The site on this target, a bacterial RelE/ParE family toxin of a type II toxin-antitoxin system, is a helical surface where nonpolar side chains lie beside carboxylates. A binder must cover the former without stripping water from the latter and leaving them unpaired.

Target sequence: MTDRVKTLIPRQAANQDAADAVDYLVREAGLEVALRFIEAFEDACLHISTHPESGSPRFGWELDRPGLRVWPVQGFGYLAFYYVEEDFVDLWRVLHTSRDIPSSLLGYLTD

Starting antibody Fv: VH: QVQLQESGPGLVKPSETLSLTCTVSGSSLSDLPIHWVRQPPGKGLEGLGVIFKAGFTLYNSALMSRVTISKDNSKSQVSLKMSSLTAADTAVYYCARVLGTLRADVWGQGTTVTVSS VL: DIQMTQSPSSLSASLGDRVTISCSASQGIDKYLNWYQQKPDGTVKLLIYYASKLESGVPSRFSGSGSGTDYTLTISSLQPEDIATYYCQQSYNFPLTFGGGTKLEIK

Modelled complex:
């Protein structure tokens, strides 16, 4: 059972990723679409907080980063990348699937 | 009827961290976004950031390195913290409830913060 | 960030006058424009949202119009209680930004 709720703590890069997504969506699709993204992103964060071990481990294997998990922002082409820690969820990035995800994550993860 | 009340220290010294609280009564805090807005003496309104239902926050880009907005639904409170204060941060600070169309329909009375050595 | 420019910065008018205040955005904002009234005691009240929609309880002498980058608040017949500073605010994109304000005085 993965039902233990953990506080989600976004890193500065994850907050900036989400803010950049909102700005992009306003420019490309309009405010109403961007507001739906905020709702979907907050729903994704709630899901991760309540079911932290349900996210896909796919990118962790590809990048040799054990424990890295991914959850989609429903209805949008964005993925939330996170680690499950003992007492919290560590949200690292929120990236569009059209980006070079390995390169974006490798730059951040090697810090 | 929804009401918002700002509270804070009034007088703070330069380089310190400002800590303000917005208390929401007459409704659940978790339902709608909250906008922090300030007004320096003799100047206009400046938005600081909006915190959404589950805690996602969008900040004024000029201030985002120094400002943190957070919420505590159990206390019906939204907090504003601002680090590295200078005299330019002297202002009246407001919190306001934002409806889904991003209009602020309910405002607090404001709290005055003076940054002075 | 979207910059909002208000004009005039201050205005003096007689009771009963038609008063017009202008607000210009640095880019098109698709009518996502709100108007606020700040009384001398500092209390702030929403007047108009979505460029032209009157908030509940606001007198019908207030109206708003505009599209694209250019928006207008109009008071059809100025009343004594309208002494205030008026602010526009765009709600098109974050951060939510305000115009510089227009201080309205009665002659």
């Amino acid at each position: 059972m993965t039902d233990r709720v953990k506080t989600l703590i976004p890193r500065q890069a994850a907050n900036q990723d989400a803010a950049d997504a909102v700005d992009y969506l306003v420019r490309e699709a309009g405010l109403e679409v961007a507001l739906r993204f905020i709702e979907a992103f907050e729903d994704a964060c709630l899901h991760i907080s309540t079911h932290p071990e349900s996210g896909s481990p796919r990118f962790g294997w590809e990048l040799d980063r054990p424990g890295l998990r991914v959850w989609p922002v429903q209805g949008f082409g964005y993925l939330a990348f996170y680690y499950v820690e003992e007492d919290f969820v560590d949200l690292w990035r929120v990236l569009h699937t059209s980006r070079d995800i390995p390169s974006s994550l490798l730059g951040y993860l090697t810090d | 009827q929804v009401q918002l009340q700002e509270s804070g220290p009034g007088l703070v010294k330069p380089s310190e961290t400002l800590s303000l609280t917005c208390t929401v009564s007459g409704s659940s805090l978790s339902d709608l976004p909250i906008h922090w807005v300030r007004q320096p003496p003799g100047k206009g309104l400046e938005g600081l950031g909006v915190i959404f239902k589950a805690g996602f926050t969008l900040y004024n880009s000029a201030l985002m390195s120094r400002v943190t907005i957070s919420k505590d639904n159990s206390k019906s409170q939204v907090s504003l913290k601002m680090s590295s204060l200078t005299a330019a941060d002297t202002a009246v600070y407001y919190c306001a409830r934002v409806l889904g169309t991003l209009r602020a329909d309910v405002w607090g009375q404001g709290t005055t913060v003076t940054v002075s050595s | 960030d979207i910059q909002m420019t208000q004009s005039p910065s201050s205005l003096s008018a007689s009771l009963g006058d038609r008063v017009t205040i202008s607000c210009s955005a640095s880019q098109g904002i698709d009518k996502y424009l709100n108007w606020y009234q700040q009384k001398p005691d500092g209390t702030v009240k929403l007047l108009i949202y979505y460029a032209s929609k009157l908030e509940s309880g606001v007198p019908s002498r207030f109206s708003g119009s505009g599209s694209g980058t250019d928006y207008t608040l109009t008071i059809s017949s100025l009343q004594p209680e309208d002494i205030a500073t008026y602010y526009c605010q765009q709600s098109y994109n974050f951060p939510l930004t305000f115009g510089g304000g227009t201080k309205l005085e009665i002659k």

Heavy and light chain residues carry the prefixes H: and L:, target residues carry none, and numbering is sequential along each chain. Structures and effects alike are computed rather than measured, each effect reflecting a model's assessment of the predicted interface. Every round is compared with the baseline, the best design so far.

## Round 1

Tyrosine in place of H:Phe52, with glycine in place of L:Ser91, scores far below the baseline. The phenylalanine rests against Ile38, while the serine only grazes Leu31. The variant has no reliable pose, though a hydroxyl may suit this nonpolar contact poorly.

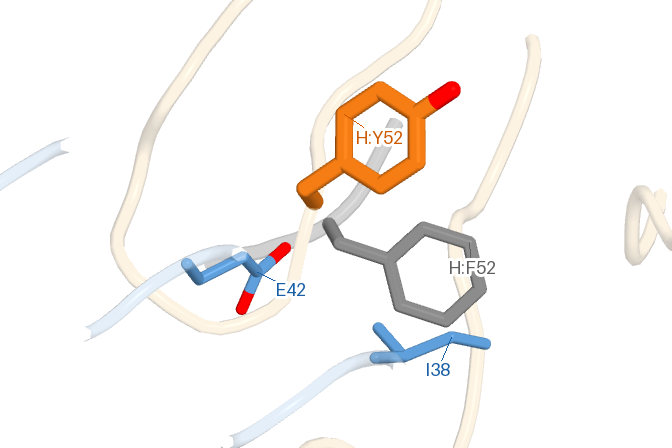
Tyrosine in place of H:Phe52 near Ile38 and Glu42, with the old side chain gray, the new one orange and target residues blue. Throughout, dashed lines are the polar contacts of just the one model drawn; the text counts only contacts that most of the models share.

## Round 2

Serine in place of H:Gly55 and tyrosine in place of H:Leu102 are predicted to destabilize the complex greatly. The glycine backbone hydrogen-bonds to Glu42, and the leucine covers Leu31 and Leu35. Either larger residue could crowd its site, but the model settles on no pose.

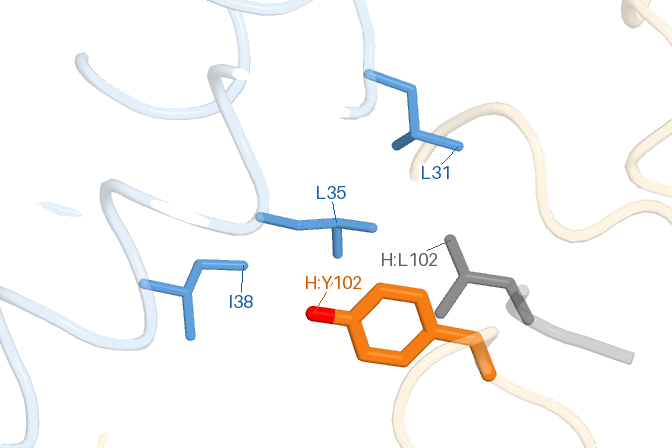
Tyrosine in place of H:Leu102 near Leu31, Leu35 and Ile38.

## Round 3

With lysine in place of L:Tyr32 and tyrosine in place of L:Phe94, the design comes out far behind in the prediction. The lysine trades Leu31 packing for a salt bridge to Glu32, while L:Tyr94 leaves Val22 and Ile38. Contacts with Ala19, Asp23 and Val26 also disappear. The new charge pair apparently cannot repay these losses.

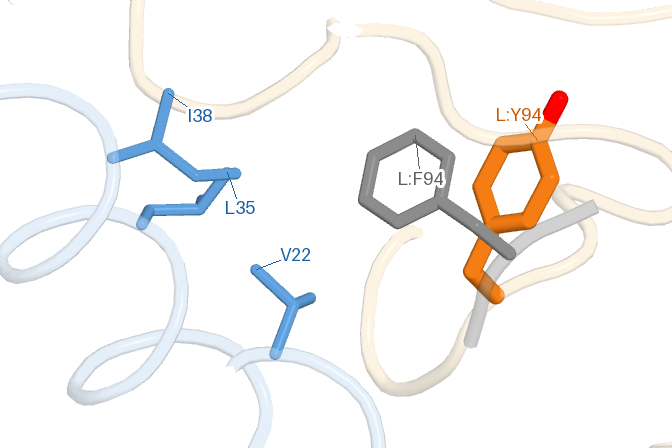
Tyrosine in place of L:Phe94 near Val22, Leu35 and Ile38.

## Round 4

Histidine in place of H:Ala54, with glycine in place of L:Asn93, scores level with the baseline and is not kept. Histidine preserves the packing and backbone hydrogen bond to Glu42. Glycine gives up Val26 and a hydrogen bond to Asp23, suggesting that these are dispensable.

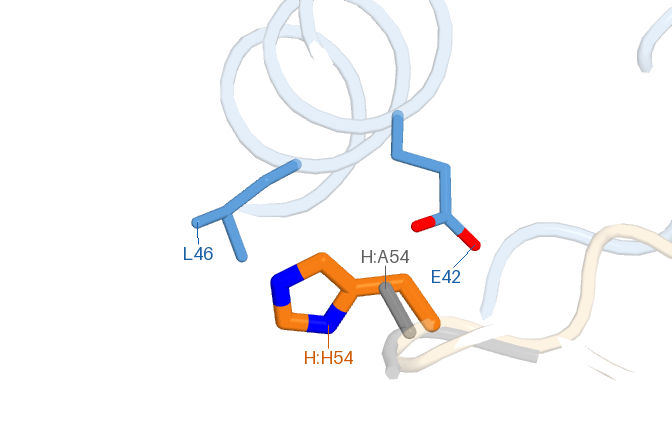
Histidine in place of H:Ala54 near Glu42 and Leu46.

## Round 5

A design with tyrosine in place of H:Phe56 and glutamine in place of L:Tyr32 is predicted to bind far worse. H:Phe56 sits among Ala18, Ile38, Phe41 and Glu42, and L:Tyr32 lies against Leu31. Both swaps add polarity at largely nonpolar contacts, a possible reason why no dependable pose emerges.

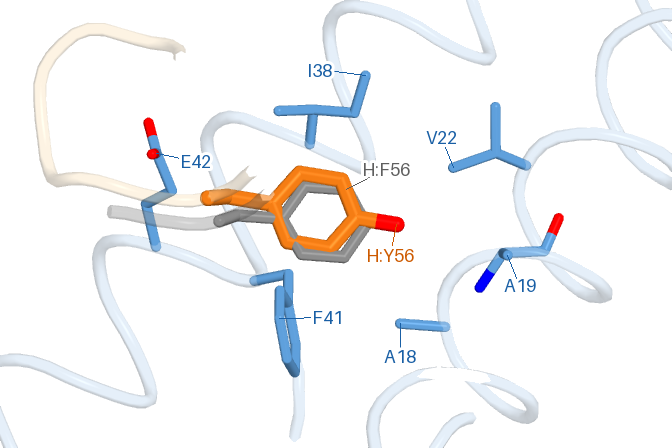
Tyrosine in place of H:Phe56 among Ala18, Ile38, Phe41 and Glu42.

## Round 6

Aspartate in place of H:Lys53, with tryptophan in place of L:Tyr32, scores far below the baseline. The lysine only brushes Glu42, but an acid here could repel it, and tryptophan may fit poorly against Leu31. With the pose uncertain, neither explanation can be checked.

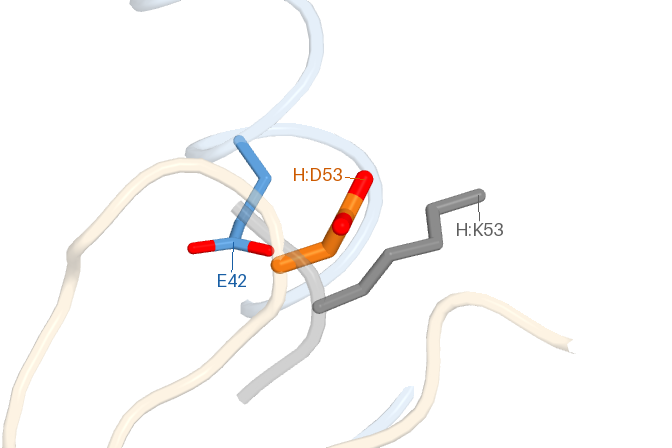
Aspartate in place of H:Lys53 near Glu42.

## Round 7

Tryptophan in place of H:Phe52 and arginine in place of H:Ala54 leave the prediction essentially unchanged, so the baseline stands. Tryptophan maintains the Ile38 contact. Arginine retains the Glu42 interactions and extends to Leu46, so both positions appear to have room for larger residues.

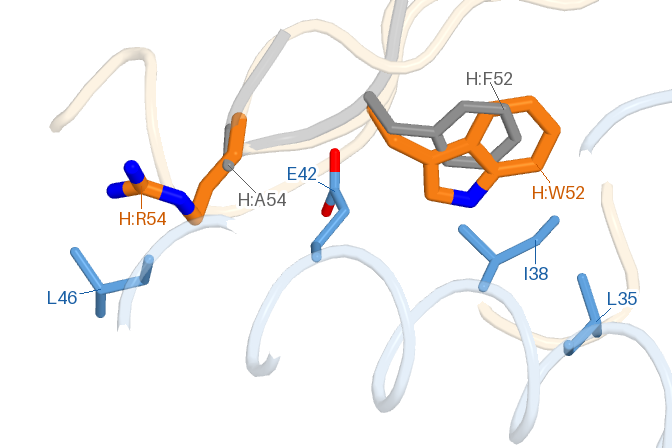
Tryptophan in place of H:Phe52 and arginine in place of H:Ala54 near Ile38, Glu42 and Leu46.

## Round 8

Isoleucine in place of H:Phe52, with glutamine in place of L:Phe94, comes out far behind in the prediction. Both original rings meet Ile38, and L:Phe94 also covers Val22. Removing them plausibly leaves this patch poorly filled, and the model cannot place the variant convincingly.

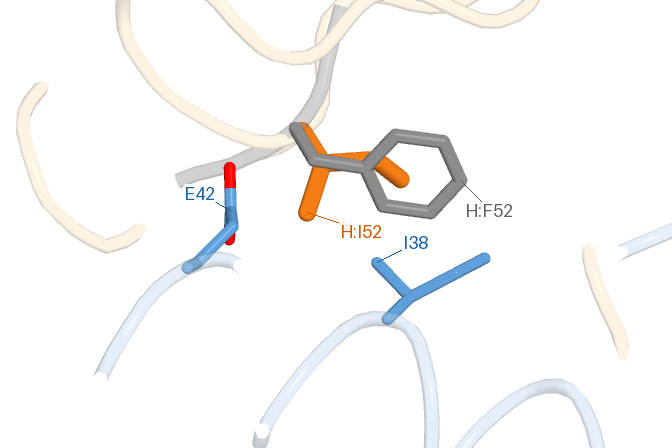
Isoleucine in place of H:Phe52 near Ile38 and Glu42, overlaid on the earlier design's pose.

## Round 9

Leucine in place of H:Val98, with threonine in place of L:Tyr32, scores above the baseline, and both swaps carry forward. Neither residue at H:98 makes a lasting target contact, and threonine gives up Leu31. The contacts do not explain the gain.

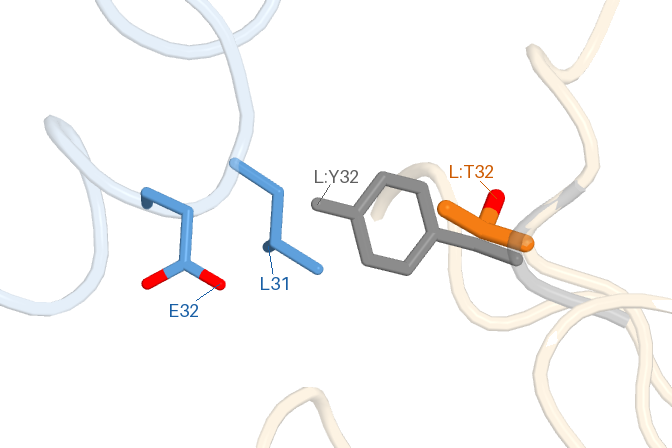
Threonine in place of L:Tyr32 near Leu31 and Glu32.

## Round 10

Isoleucine in place of H:Ala54 and tryptophan in place of L:Tyr92 are predicted to destabilize the complex greatly. L:92 stays peripheral. Isoleucine reaches Cys45 and Leu46, but the backbone hydrogen bonds from H:54, H:Gly55 and H:Phe56 to Glu42 all vanish. Branching close to the backbone may displace this CDR-H2 loop.

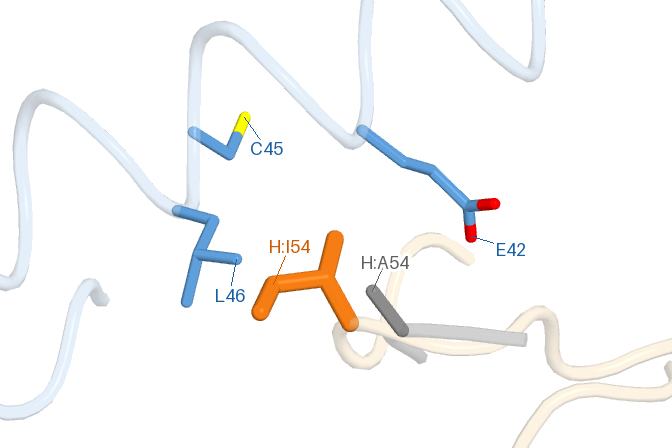
Isoleucine in place of H:Ala54 near Glu42, Cys45 and Leu46.

## Round 11

With asparagine in place of H:Phe56 and tyrosine in place of H:Thr101, the design is predicted to bind far worse. The threonine has no persistent contact, whereas the phenylalanine spans Ala18, Val22, Ile38, Phe41 and Glu42. A small amide probably cannot fill that space, though no reliable pose is available to show it.

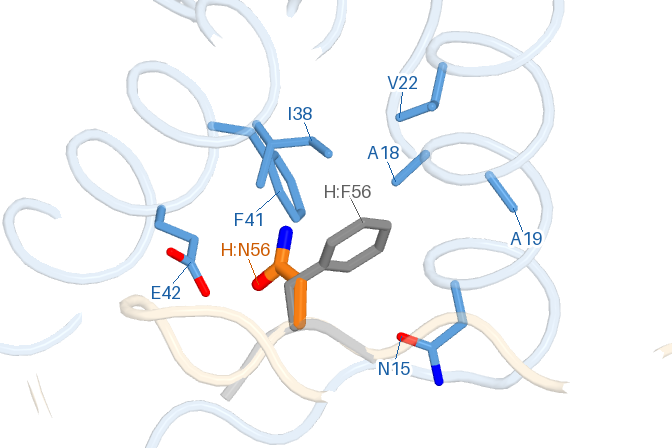
Asparagine in place of H:Phe56 among Ala18, Val22, Ile38 and Phe41, overlaid on the earlier design's pose.

## Round 12

Aspartate in place of H:Leu102, with methionine in place of L:Tyr92, scores far below the baseline. The tyrosine only skims Val26 and Leu31, while the leucine lies against Leu31 and Leu35. Burying a carboxylate there would be costly, which may account for the unresolved pose.

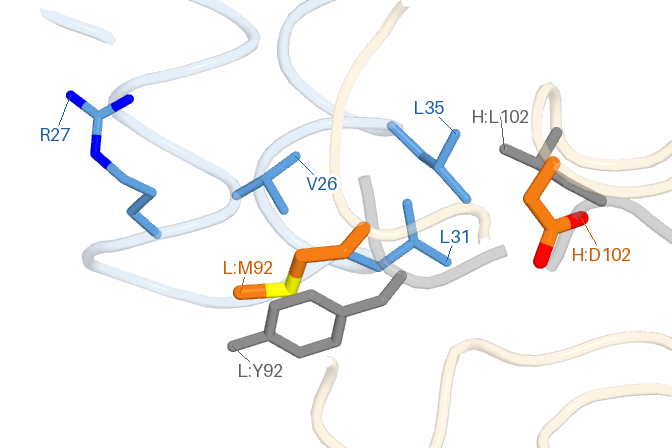
Aspartate in place of H:Leu102 and methionine in place of L:Tyr92 near Val26, Leu31 and Leu35.

## Round 13

Glutamate in place of H:Leu99, with tyrosine in place of L:Thr32, comes out ahead in the prediction and becomes the baseline. The restored ring regains Leu31, while H:99 has no stable contact before or after. That packing may help, but round 9 improves while losing it, so an indirect contribution from the glutamate remains possible.

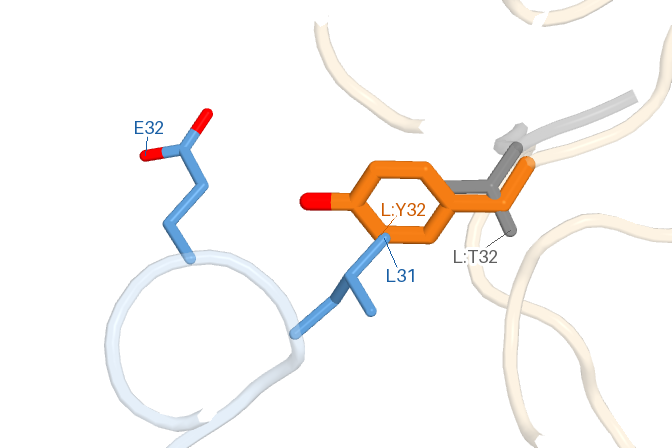
Tyrosine in place of L:Thr32 near Leu31 and Glu32.

## Round 14

Arginine in place of H:Ala54 and asparagine in place of L:Tyr92 are predicted to stabilize the complex, and both are kept. Arginine preserves the Glu42 interactions, reaches Leu46 and forms a salt bridge with Asp43. Asparagine loosens the Val26 contact, L:Asn93 releases Asp23 and Val26, and H:Lys53 loses a backbone bond to Glu42. The salt bridge, absent in round 7, is a plausible but unisolated source of the gain.

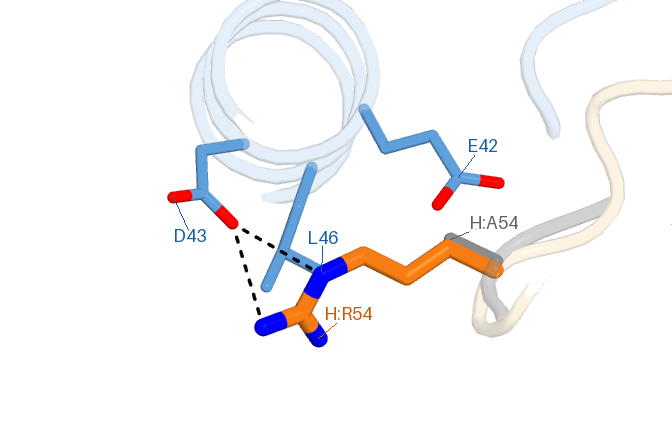
Arginine in place of H:Ala54 near Glu42, Asp43 and Leu46.

## Round 15

Proline in place of H:Arg54, with serine in place of H:Thr101, scores far below the baseline. Proline has neither a charge nor a backbone NH, and the Asp43 salt bridge disappears along with the backbone bonds from H:54 through H:56 to Glu42. H:Phe56 shifts from Ile38 toward Asn15 and Ala19, suggesting a displaced loop. Serine also gives up the threonine's packing against Leu31 and Glu32.

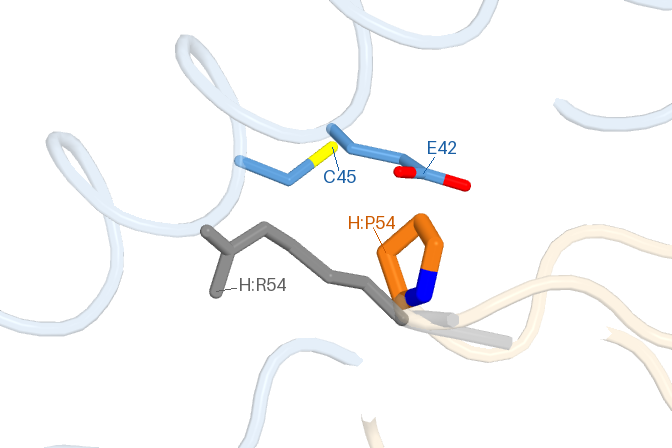
Proline in place of H:Arg54 near Glu42 and Cys45, with the old binder overlaid on the new pose.

## Round 16

Tryptophan in place of H:Phe52, with tyrosine in place of H:Phe56, is predicted to bind worse. Tryptophan keeps Ile38, and the new tyrosine keeps most contacts but loses Val22. L:Tyr32 also drops a hydrogen bond to Glu32. Tryptophan appears tolerated in round 7, so the added hydroxyl is the likelier cause.

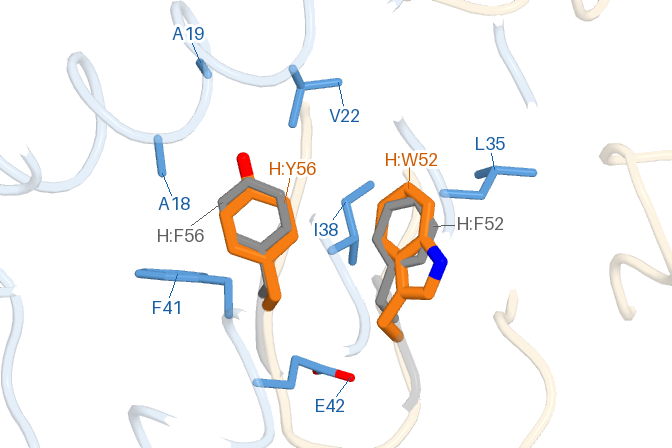
Tryptophan in place of H:Phe52 and tyrosine in place of H:Phe56 near Val22, Ile38, Phe41 and Glu42.

## Round 17

With arginine in place of H:Phe52 and glycine in place of H:Arg54, the design comes out far behind in the prediction. One swap puts charge where a ring meets Ile38, and the other removes the partner of Asp43. Either could explain the lack of a settled pose.

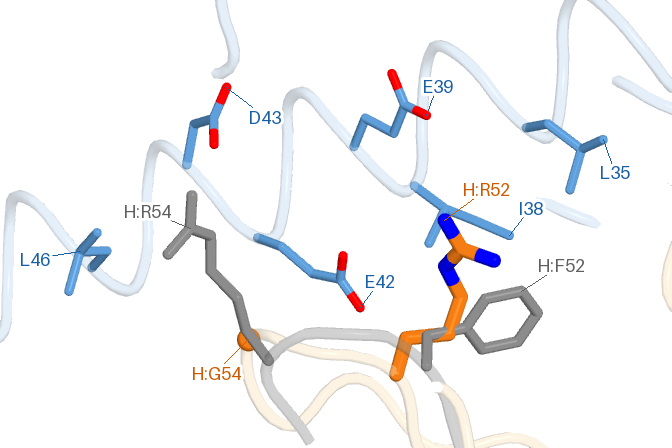
Arginine in place of H:Phe52 and glycine in place of H:Arg54 near Ile38, Glu42 and Asp43.

## Round 18

Leucine in place of H:Phe52, with arginine in place of H:Leu102, scores far below the baseline. Leucine may cover Ile38 less well than a ring, and arginine brings charge to the nonpolar Leu35 contact. No dependable pose distinguishes these possibilities.

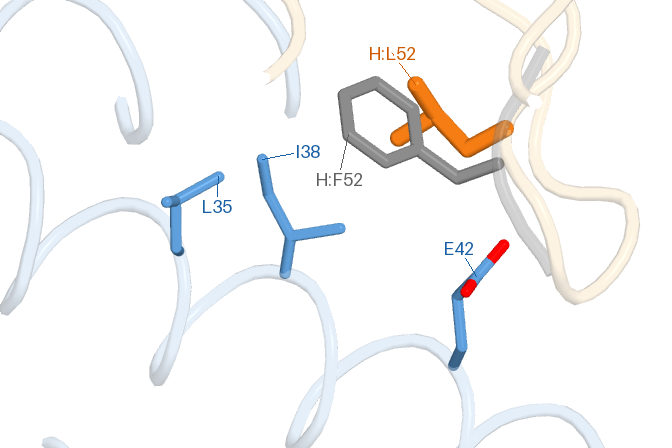
Leucine in place of H:Phe52 near Leu35, Ile38 and Glu42.

## Final design and target preferences

The round 14 design is the best overall, scoring far above the start with a confidently predicted interface. Its net changes are H:Arg54, H:Leu98, H:Glu99 and L:Asn92.

Final sequence: VH: QVQLQESGPGLVKPSETLSLTCTVSGSSLSDLPIHWVRQPPGKGLEGLGVIFKRGFTLYNSALMSRVTISKDNSKSQVSLKMSSLTAADTAVYYCARLEGTLRADVWGQGTTVTVSS VL: DIQMTQSPSSLSASLGDRVTISCSASQGIDKYLNWYQQKPDGTVKLLIYYASKLESGVPSRFSGSGSGTDYTLTISSLQPEDIATYYCQQSNNFPLTFGGGTKLEIK

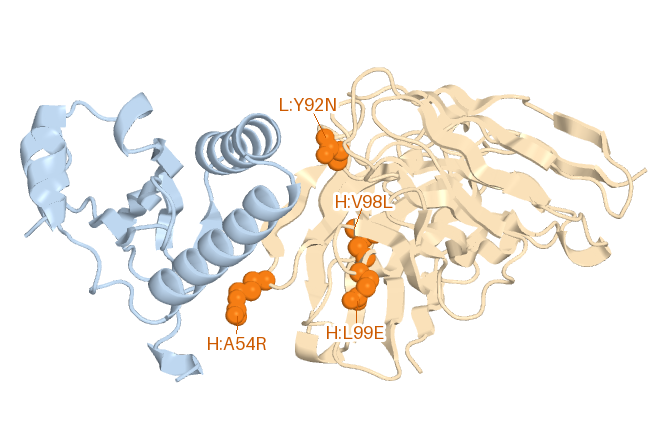
The final complex, with the target pale blue, the binder pale orange and side chains that differ from the start as orange spheres.

Because every swap is paired, preferences at single positions are inferences. The predictions favor nonpolar cover for the helical face: phenylalanine at H:56 among Ala18, Val22, Ile38 and Phe41, phenylalanine or possibly tryptophan at H:52 against Ile38, phenylalanine at L:94 against Val22, and leucine at H:102 against Leu35. They also favor a CDR-H2 backbone, including H:Gly55, that hydrogen-bonds to Glu42, with arginine at H:54 reaching Asp43. Tyrosine at L:32 suits Leu31 and Glu32 but is not essential, and the Asp23 and Val26 contacts appear expendable.

The predictions disfavor designs that put hydroxyls, amides or charges at the nonpolar positions, aliphatic residues at H:52, or isoleucine or proline at H:54, where new packing comes with the loss of the backbone bonds to Glu42.